Edits to a nanobody against a DnaB-like helicase domain

The target is a DNA helicase DnaB-like N-terminal domain-containing protein from Mycoplasmatota.

Target sequence: MAKVLPYHREAEQSVLGIIFLDPKEIVSVIDQLNQEDFFEQGHGLIFSAMKDLFQENLKIDYASVAARLEQTQNLERAGGKKYLFQLA

Starting nanobody, numbered sequentially: QVQLQESGGGLVQAGGSLRLSCKASGITGDPRYLTWYRQAPGKERELVALIIAGRAALTVDSVKGRFTISRDNVQNTVYLEMNNLKPEDTAVYYCNAIFDVDLEDYWGQGTQVTVSS

A model of the two together, with the target as the first chain:
Amino acid sequence: MAKVLPYHREAEQSVLGIIFLDPKEIVSVIDQLNQEDFFEQGHGLIFSAMKDLFQENLKIDYASVAARLEQTQNLERAGGKKYLFQLA
Amino acid sequence: QVQLQESGGGLVQAGGSLRLSCKASGITGDPRYLTWYRQAPGKERELVALIIAGRAALTVDSVKGRFTISRDNVQNTVYLEMNNLKPEDTAVYYCNAIFDVDLEDYWGQGTQVTVSS
Repeated sequence: MAKVLPYHREAEQSVLGIIFLDPKEIVSVIDQLNQEDFFEQGHGLIFSAMKDLFQENLKIDYASVAARLEQTQNLERAGGKKYLFQLA
Repeated sequence: QVQLQESGGGLVQAGGSLRLSCKASGITGDPRYLTWYRQAPGKERELVALIIAGRAALTVDSVKGRFTISRDNVQNTVYLEMNNLKPEDTAVYYCNAIFDVDLEDYWGQGTQVTVSS
């Protein structure tokens, strides 16, 4: 199976990493981005969890995002705890 | 086919400002990702700012508050406003565009930014 390291993956990781590093950044994009705007399904799931947490006035960090993804049975589809920790 | 051309680089003193432009031609749709990267000598290329889905703009932490990415849809031009420049911002700056599900990469040739102390 051919492997391509596409720049879309790096771009999406950067979007999520920016929000993890400074969760207030989600305010600038929350009404402009949706889960479907991410090419990687797992990245879309992570963003959707962040969006849910923000709308519920909950803290966005590794622990809260991981718990939300586990609660919705999407943690493995999002890449698992290890991947999520690397993004954070 | 899509072609990207950067401009606006140059030599500037620390604390100064530059505005980079990336003009796109041959566009056949809205880009999924519009990104500015930079590469300093001997270092890996790094992302500094992006627009995702043609509308959501974000910058990395190291340039937050100093750099702003924006787009002019009429001119098909992406801008990088760089303020309070520091010597560590010295690099070749590249514009990148990625379209559609096939995610084809388009790159400009780069523009040199040199920040003197």

All structures and binding effects here are computed predictions, not measurements.

What happens when the nanobody's alanine 56, which sits in CDR2 against target Val29 and Leu33, changes to histidine?

Result: Predicted affinity decreases, and the model cannot place the mutant with confidence. A bulky, polar ring probably fits poorly against these hydrophobic helix and loop residues. The starting sequence remains the working design.

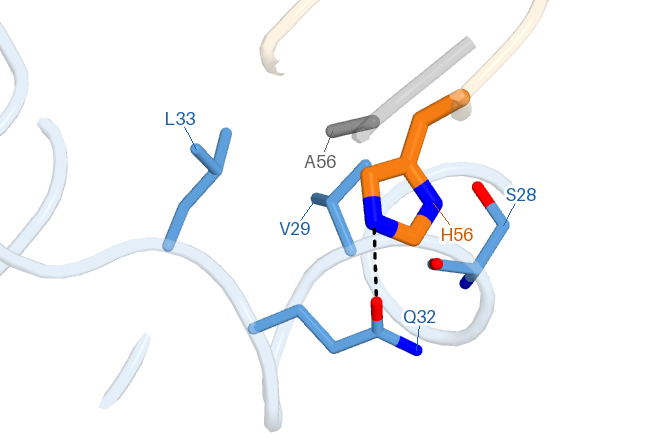
Alanine 56 to histidine near target Val29 and Leu33, with the old side chain gray, the new one orange and target residues blue. Dashes in these pictures mark polar contacts in a single prediction; the description keeps to bonds found in a majority of the models.

In CDR1, Tyr33 touches target His8, Ala11 and Glu12 and hydrogen-bonds to Glu12, while Leu50 in CDR2 meets target Ala11 and Val15. What follows from tyrosine 33 to phenylalanine with leucine 50 to phenylalanine?

Result: Computed binding goes down, with no reliable pose, and both edits are dropped. The missing hydroxyl or crowding at position 50 could be responsible.

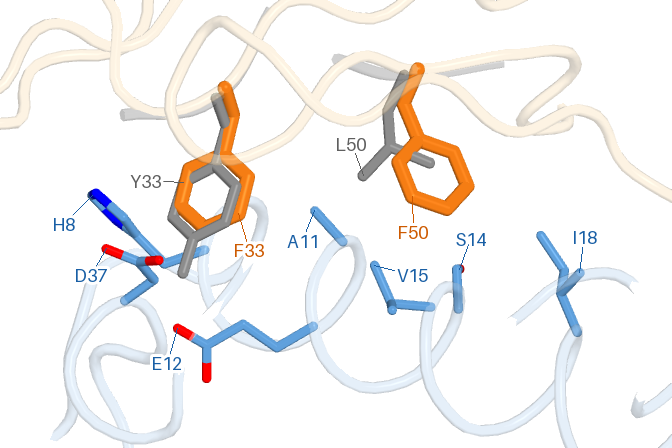
Phenylalanines at binder positions 33 and 50, near target Ala11, Glu12 and Val15.

Suppose tyrosine 33 to phenylalanine comes instead with alanine 57 to glutamate, at a CDR2 position that grazes target Ser28 and Val29. How does this mutant fare?

Result: The modelled interface deteriorates, so neither edit stays. Phe33 keeps the tyrosine's neighbors and adds target Phe39, but cannot hydrogen-bond to Glu12. The binder's Glu57 finds no lasting partner. Either edit may carry the cost.

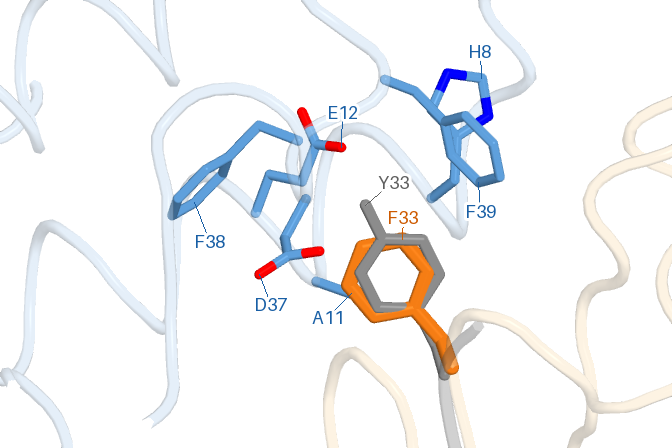
Tyrosine 33 to phenylalanine among target His8, Ala11, Glu12 and Phe39.

What about tyrosine 33 to arginine alone, placing a positive charge where the ring meets target His8, Ala11 and Glu12?

Result: By the model, the mutant is far less likely to bind, and it is discarded. No dependable pose emerges. A nearby acid apparently cannot make up for replacing a packed ring with a flexible, charged chain.

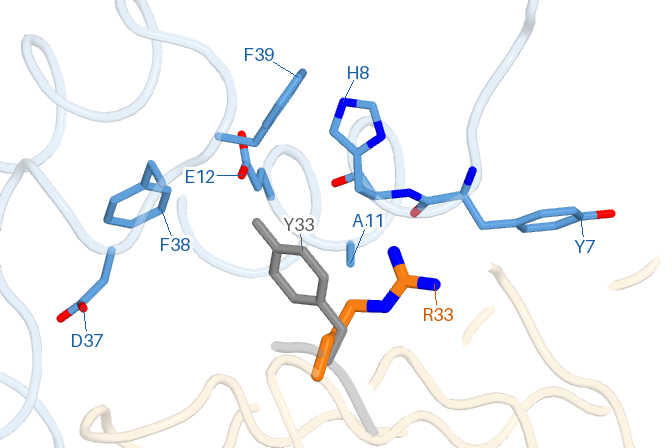
Tyrosine 33 to arginine, overlaid on the earlier pose near target His8, Ala11 and Glu12.

Asp105 in CDR3 rests against target Tyr7. What does aspartate 105 to valine do?

Result: Predicted affinity increases, and this mutant becomes the working design. Val105 still meets Tyr7, and the binder's framework Tyr37 gains a hydrogen bond to target Glu10. A nonpolar neighbor may suit the aromatic ring in this pose, though the benefit could be indirect.

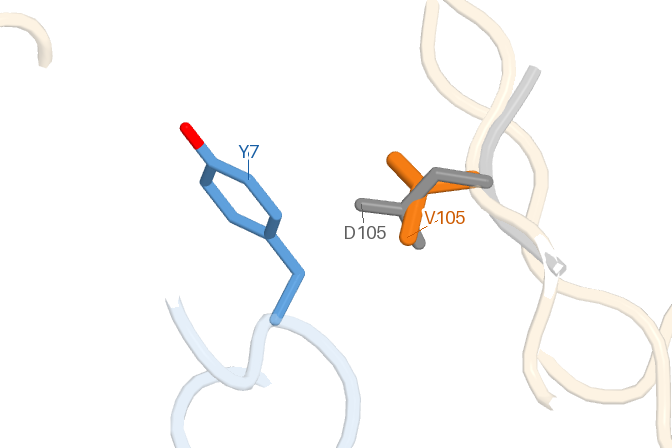
Aspartate 105 to valine beside target Tyr7.

Arg32 in CDR1 hydrogen-bonds to the backbone of target Asp37 and lies against Phe39. How does arginine 32 to isoleucine turn out?

Result: The modelled interaction gets much weaker, leaving the pose uncertain, and Arg32 stays. Isoleucine has neither arginine's reach nor its hydrogen-bond donors, which probably matter at this acidic patch.

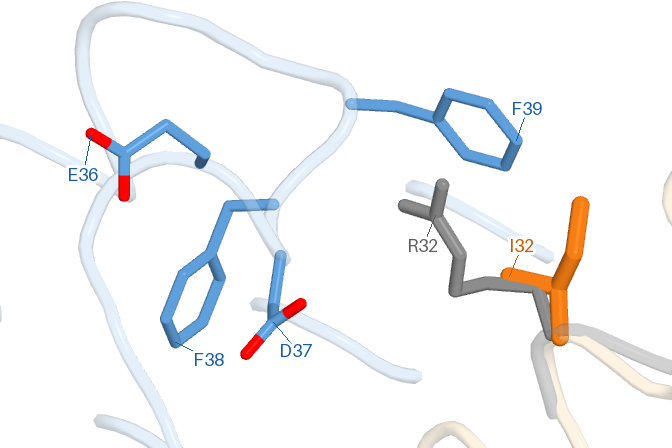
Arginine 32 to isoleucine, overlaid on the earlier pose near target Asp37 and Phe39.

Ala53 in CDR2 also touches target Asp37. What is the effect of alanine 53 to arginine?

Result: Computed binding goes up, and the edit joins the working design. Arg53 forms a salt bridge with Asp37, lies along target Gln32 and hydrogen-bonds to its backbone. The binder's Ile52 gains contact with target Val29 and Gln32, while its Tyr33 lets go of target His8 and Glu12. The new interactions seem to outweigh that loss, so the hydrogen bond to Glu12 appears dispensable here.

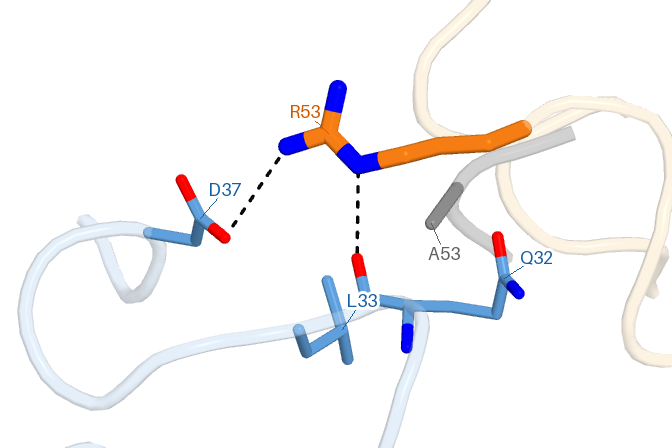
Alanine 53 to arginine near target Gln32 and Asp37, with the earlier binder overlaid on the mutant's pose.

In CDR3, Phe99 brushes target His8, and Leu103 contacts target His8 and Phe39. What comes of phenylalanine 99 to tyrosine with leucine 103 to glutamate?

Result: The modelled interface improves, and both edits are carried forward. Tyr99 makes no persistent target contact, and Glu103 touches only His8. Elsewhere, the binder's Lys64 is no longer close to the like charge of target Lys24. More polar residues may suit this edge, but the contacts do not clearly explain the gain or assign it to one edit.

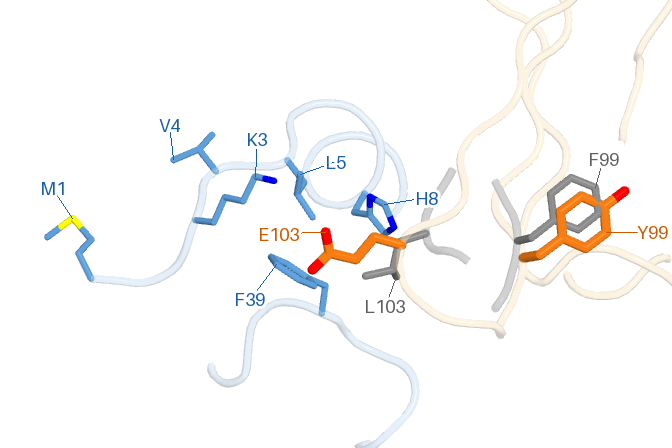
Phenylalanine 99 to tyrosine and leucine 103 to glutamate, near target His8 and Phe39.

The binder's Tyr33 now rests on target Ala11 and Leu33, and Ile98 in CDR3 on target Tyr7 and His8. How does tyrosine 33 to tryptophan with isoleucine 98 to leucine compare?

Result: Predicted affinity decreases, and the pair is set aside. Trp33 spreads over target His8, Ala11, Glu12, Val15 and Phe38 and hydrogen-bonds to the Asp37 backbone. Leu98 keeps His8 but trades Tyr7 for target Leu5 and Phe39. Leaving Tyr7 may be costly, and broader contact evidently does not guarantee a better design.

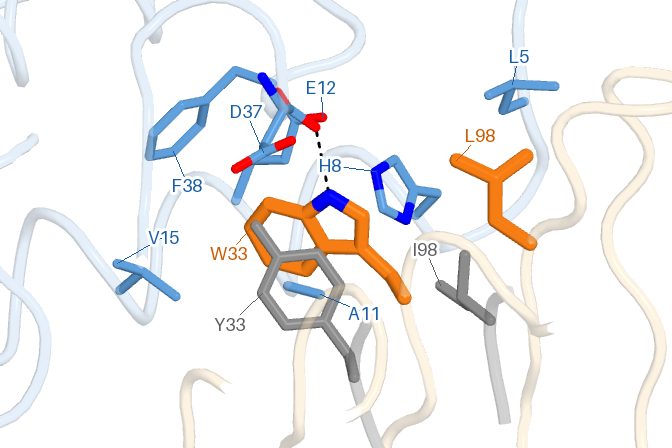
Tyrosine 33 to tryptophan and isoleucine 98 to leucine, near target Leu5, His8, Glu12 and Phe38.

In CDR3, Val101 has no stable target contact, and Val105 now only skims target His8. What happens with valine 101 to glutamate plus valine 105 to aspartate?

Result: Computed binding stays about level, and the working design is unchanged. Glu101 remains free, while Asp105 lightly touches target Val4, Tyr7 and His8. Valine's earlier advantage may have faded now that position 105 is peripheral.

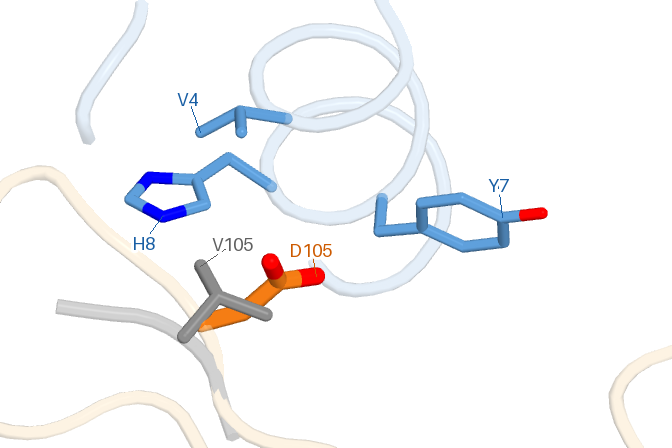
Valine 105 to aspartate near target Val4, Tyr7 and His8.

What if tyrosine 33 to lysine accompanies arginine 53 to histidine? The old residues supply the packing on target Ala11 and Leu33 and the links to target Gln32 and Asp37, respectively.

Result: This mutant is much less likely to bind, by the model, which settles on no trustworthy pose. Neither edit is kept. Lysine removes a ring, and histidine is shorter than arginine and mostly uncharged, so both could contribute.

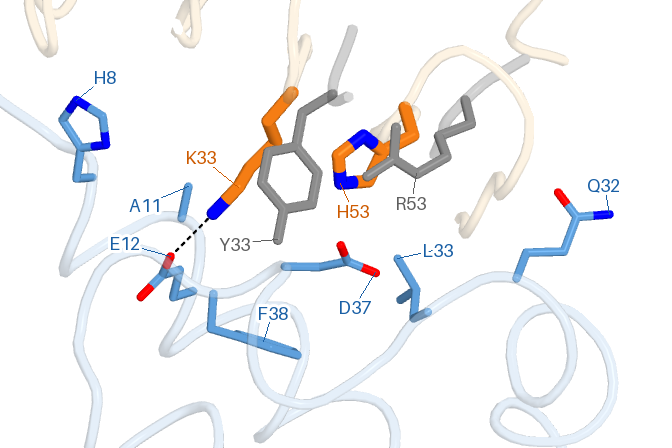
Tyrosine 33 to lysine and arginine 53 to histidine, near target Ala11, Gln32 and Asp37.

How does valine 101 to glutamate perform by itself, at a position with no regular target partner?

Result: Predicted affinity is essentially unchanged, and Val101 stays. Glu101 again makes no lasting contact, which probably explains why its charge is tolerated. This also suggests that the aspartate paired with it earlier had little effect.

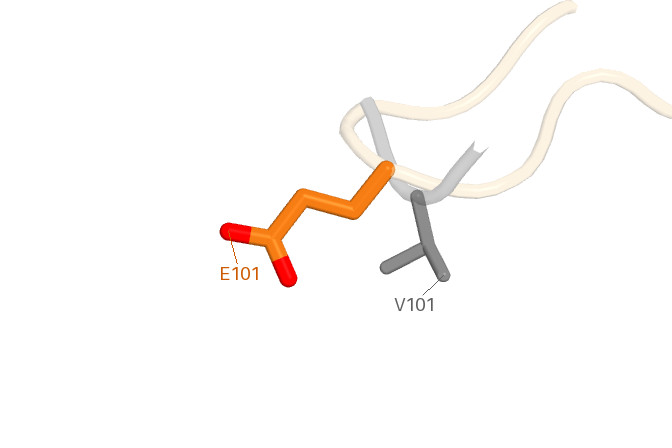
Valine 101 to glutamate, with no target residue near enough to draw.

The binder's Arg32 now lies against target Leu33 and Asp37, still bonding to the Asp37 backbone. What does arginine 32 to tyrosine bring?

Result: The modelled interface deteriorates sharply, and the edit is dropped. Tyr32 turns to target His8 and Phe39. The binder's Tyr33 regains its hydrogen bond to target Glu12 but leaves target Leu33. As with isoleucine, losing arginine's hold on Asp37 is the likely cause.

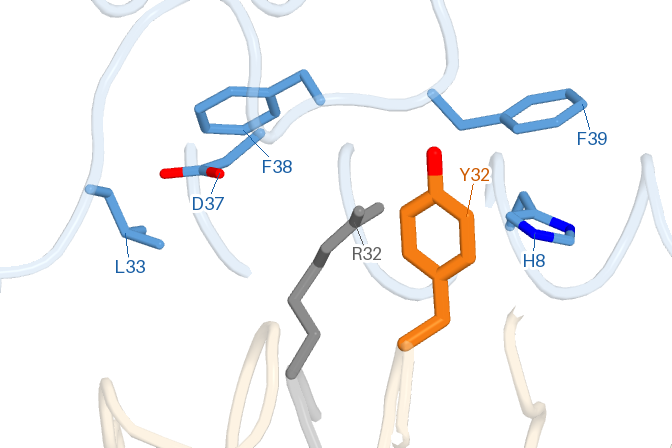
Arginine 32 to tyrosine near target His8, Asp37 and Phe39.

Arg53 in CDR2 links target Asp37 and the Gln32 backbone. What follows from arginine 53 to phenylalanine?

Result: Computed binding goes down steeply, so Arg53 remains. Phe53 contacts only target Leu33, with no salt bridge or hydrogen bond. Together with the alanine and histidine versions, this suggests that the site rewards a long, positive side chain more than bulk.

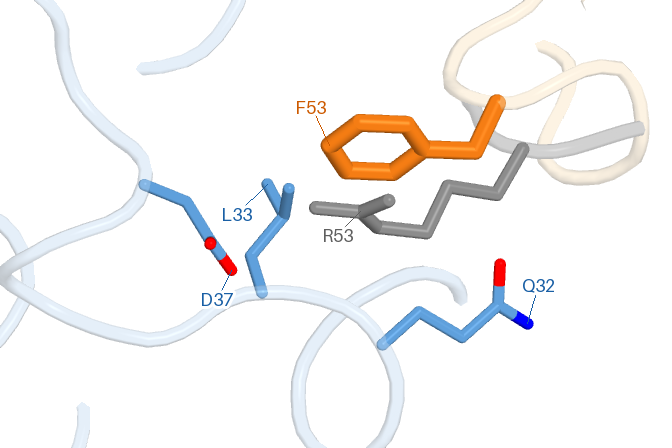
Arginine 53 to phenylalanine near target Gln32, Leu33 and Asp37.

Leu58 in CDR2 nestles among target Val15, Ile18, Glu25 and Val29. How does leucine 58 to tyrosine fare?

Result: The modelled interaction gets far weaker, no convincing pose is found, and Leu58 is retained. This mostly hydrophobic patch between helices probably fits leucine closely, with little room for a ring and its hydroxyl.

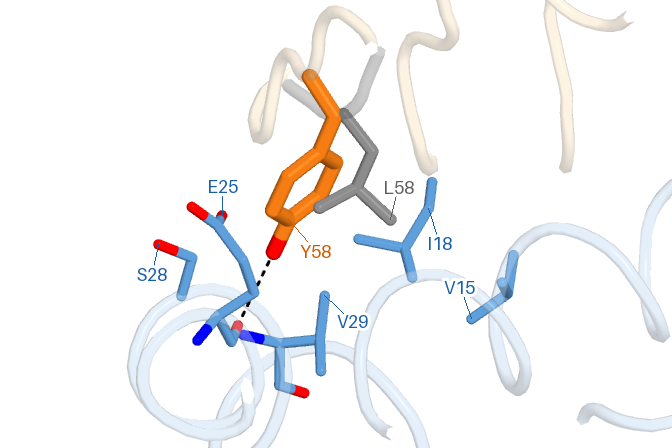
Leucine 58 to tyrosine among target Val15, Ile18, Glu25 and Val29.

Ile98 in CDR3 lies against target Tyr7 and His8. What does isoleucine 98 to leucine do alone?

Result: Predicted affinity decreases greatly, and the edit is not adopted. Leu98 keeps only His8, and the binder's Ile52 loses target Val15. Both mutants carrying Leu98 lose its contact with Tyr7, so isoleucine's branching near the backbone seems important. The milder drop alongside Trp33 hints that tryptophan partly compensated.

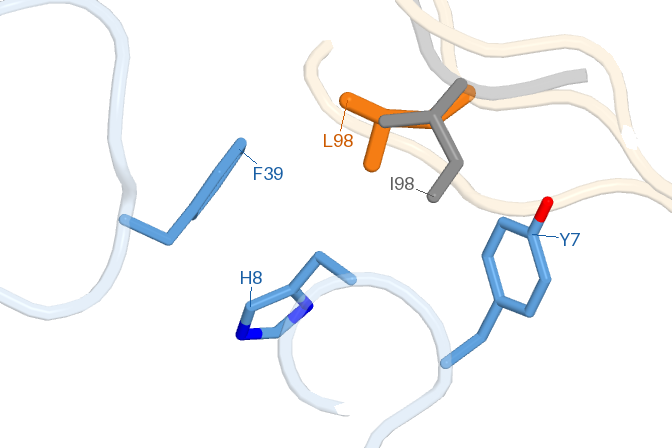
Isoleucine 98 to leucine near target Tyr7 and His8.

What comes of arginine 32 to leucine with leucine 50 to isoleucine? The binder's Arg32 holds target Leu33 and Asp37, while its Leu50 now just grazes target Ala11, Val15 and Ile18.

Result: Computed binding goes down by a large margin, and both edits are discarded. The pose shifts, with Ile50 settling on Ala11 and Val15 and Leu32 only brushing target His8. The other substitutions at position 32 point to the lost arginine, though Ile50 is not tested alone.

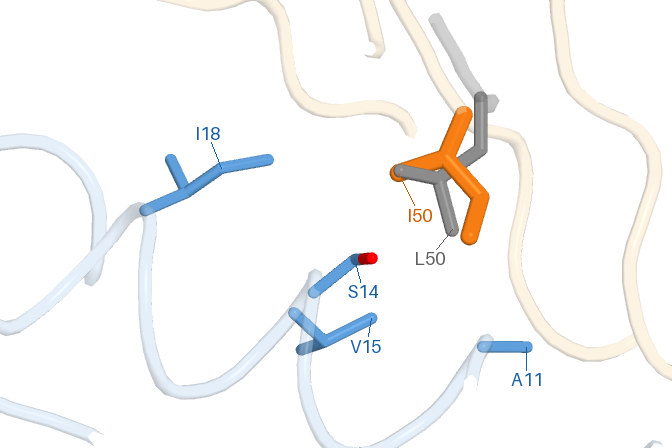
Leucine 50 to isoleucine near target Ala11, Val15 and Ile18.

In CDR2, Ala56 touches target Ser28 and Val29, and Leu58 sits among target Val15, Ile18, Glu25 and Val29. What happens with alanine 56 to lysine and leucine 58 to arginine?

Result: By the model, the mutant is far less likely to bind, and its placement is uncertain. Neither edit stays. Both put long, charged chains against a largely nonpolar surface, which nearby Glu25 apparently cannot offset.

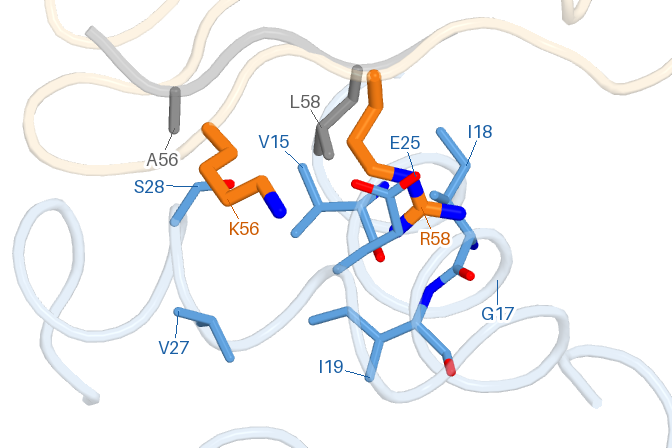
Alanine 56 to lysine and leucine 58 to arginine, overlaid on the earlier pose near target Val15, Ile18, Glu25 and Ser28.

The best design overall carries alanine 53 to arginine, phenylalanine 99 to tyrosine, leucine 103 to glutamate and aspartate 105 to valine. Its predicted affinity is far higher than at the start, and its interface is modelled with confidence.

Final sequence: QVQLQESGGGLVQAGGSLRLSCKASGITGDPRYLTWYRQAPGKERELVALIIRGRAALTVDSVKGRFTISRDNVQNTVYLEMNNLKPEDTAVYYCNAIYDVDEEVYWGQGTQVTVSS

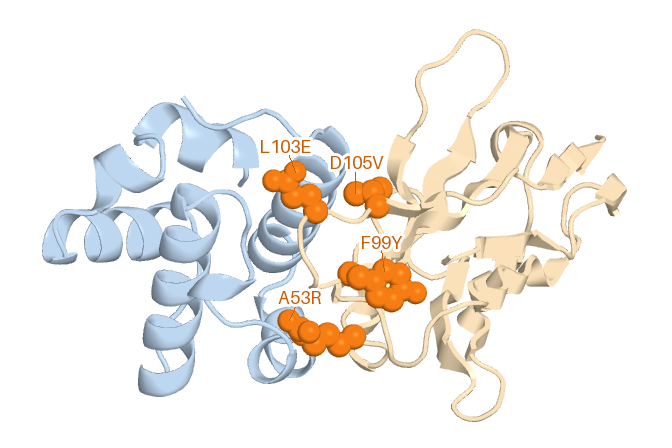
The final complex, with the target pale blue, the binder pale orange and side chains that differ from the start as orange spheres.

Against this target, the predictions favor arginines at binder positions 32 and 53, the first reaching the backbone of target Asp37 and the second bridging its side chain and the Gln32 backbone. On the hydrophobic surface around target Val15, Ile18 and Val29, they favor leucine at 58 and a small alanine at 56, with the binder's Ile52 alongside. They also favor keeping tyrosine at 33, and isoleucine at 98 against target Tyr7 and His8.

The framework adds contacts that no edit tested: Tyr37 and Trp107 on target Tyr7, Leu47 on target Glu10 and Ser14, and Lys64 in salt bridges with target Asp22 and Glu25. The CDR3 edge looks more permissive, accepting acidic residues at 101, 103 and, in the later background, 105.

The predictions argue against replacing either arginine with an aliphatic or aromatic residue, putting a positive charge at 33, adding bulk or charge at 56 and 58, and assuming that leucine can stand in for isoleucine at 98.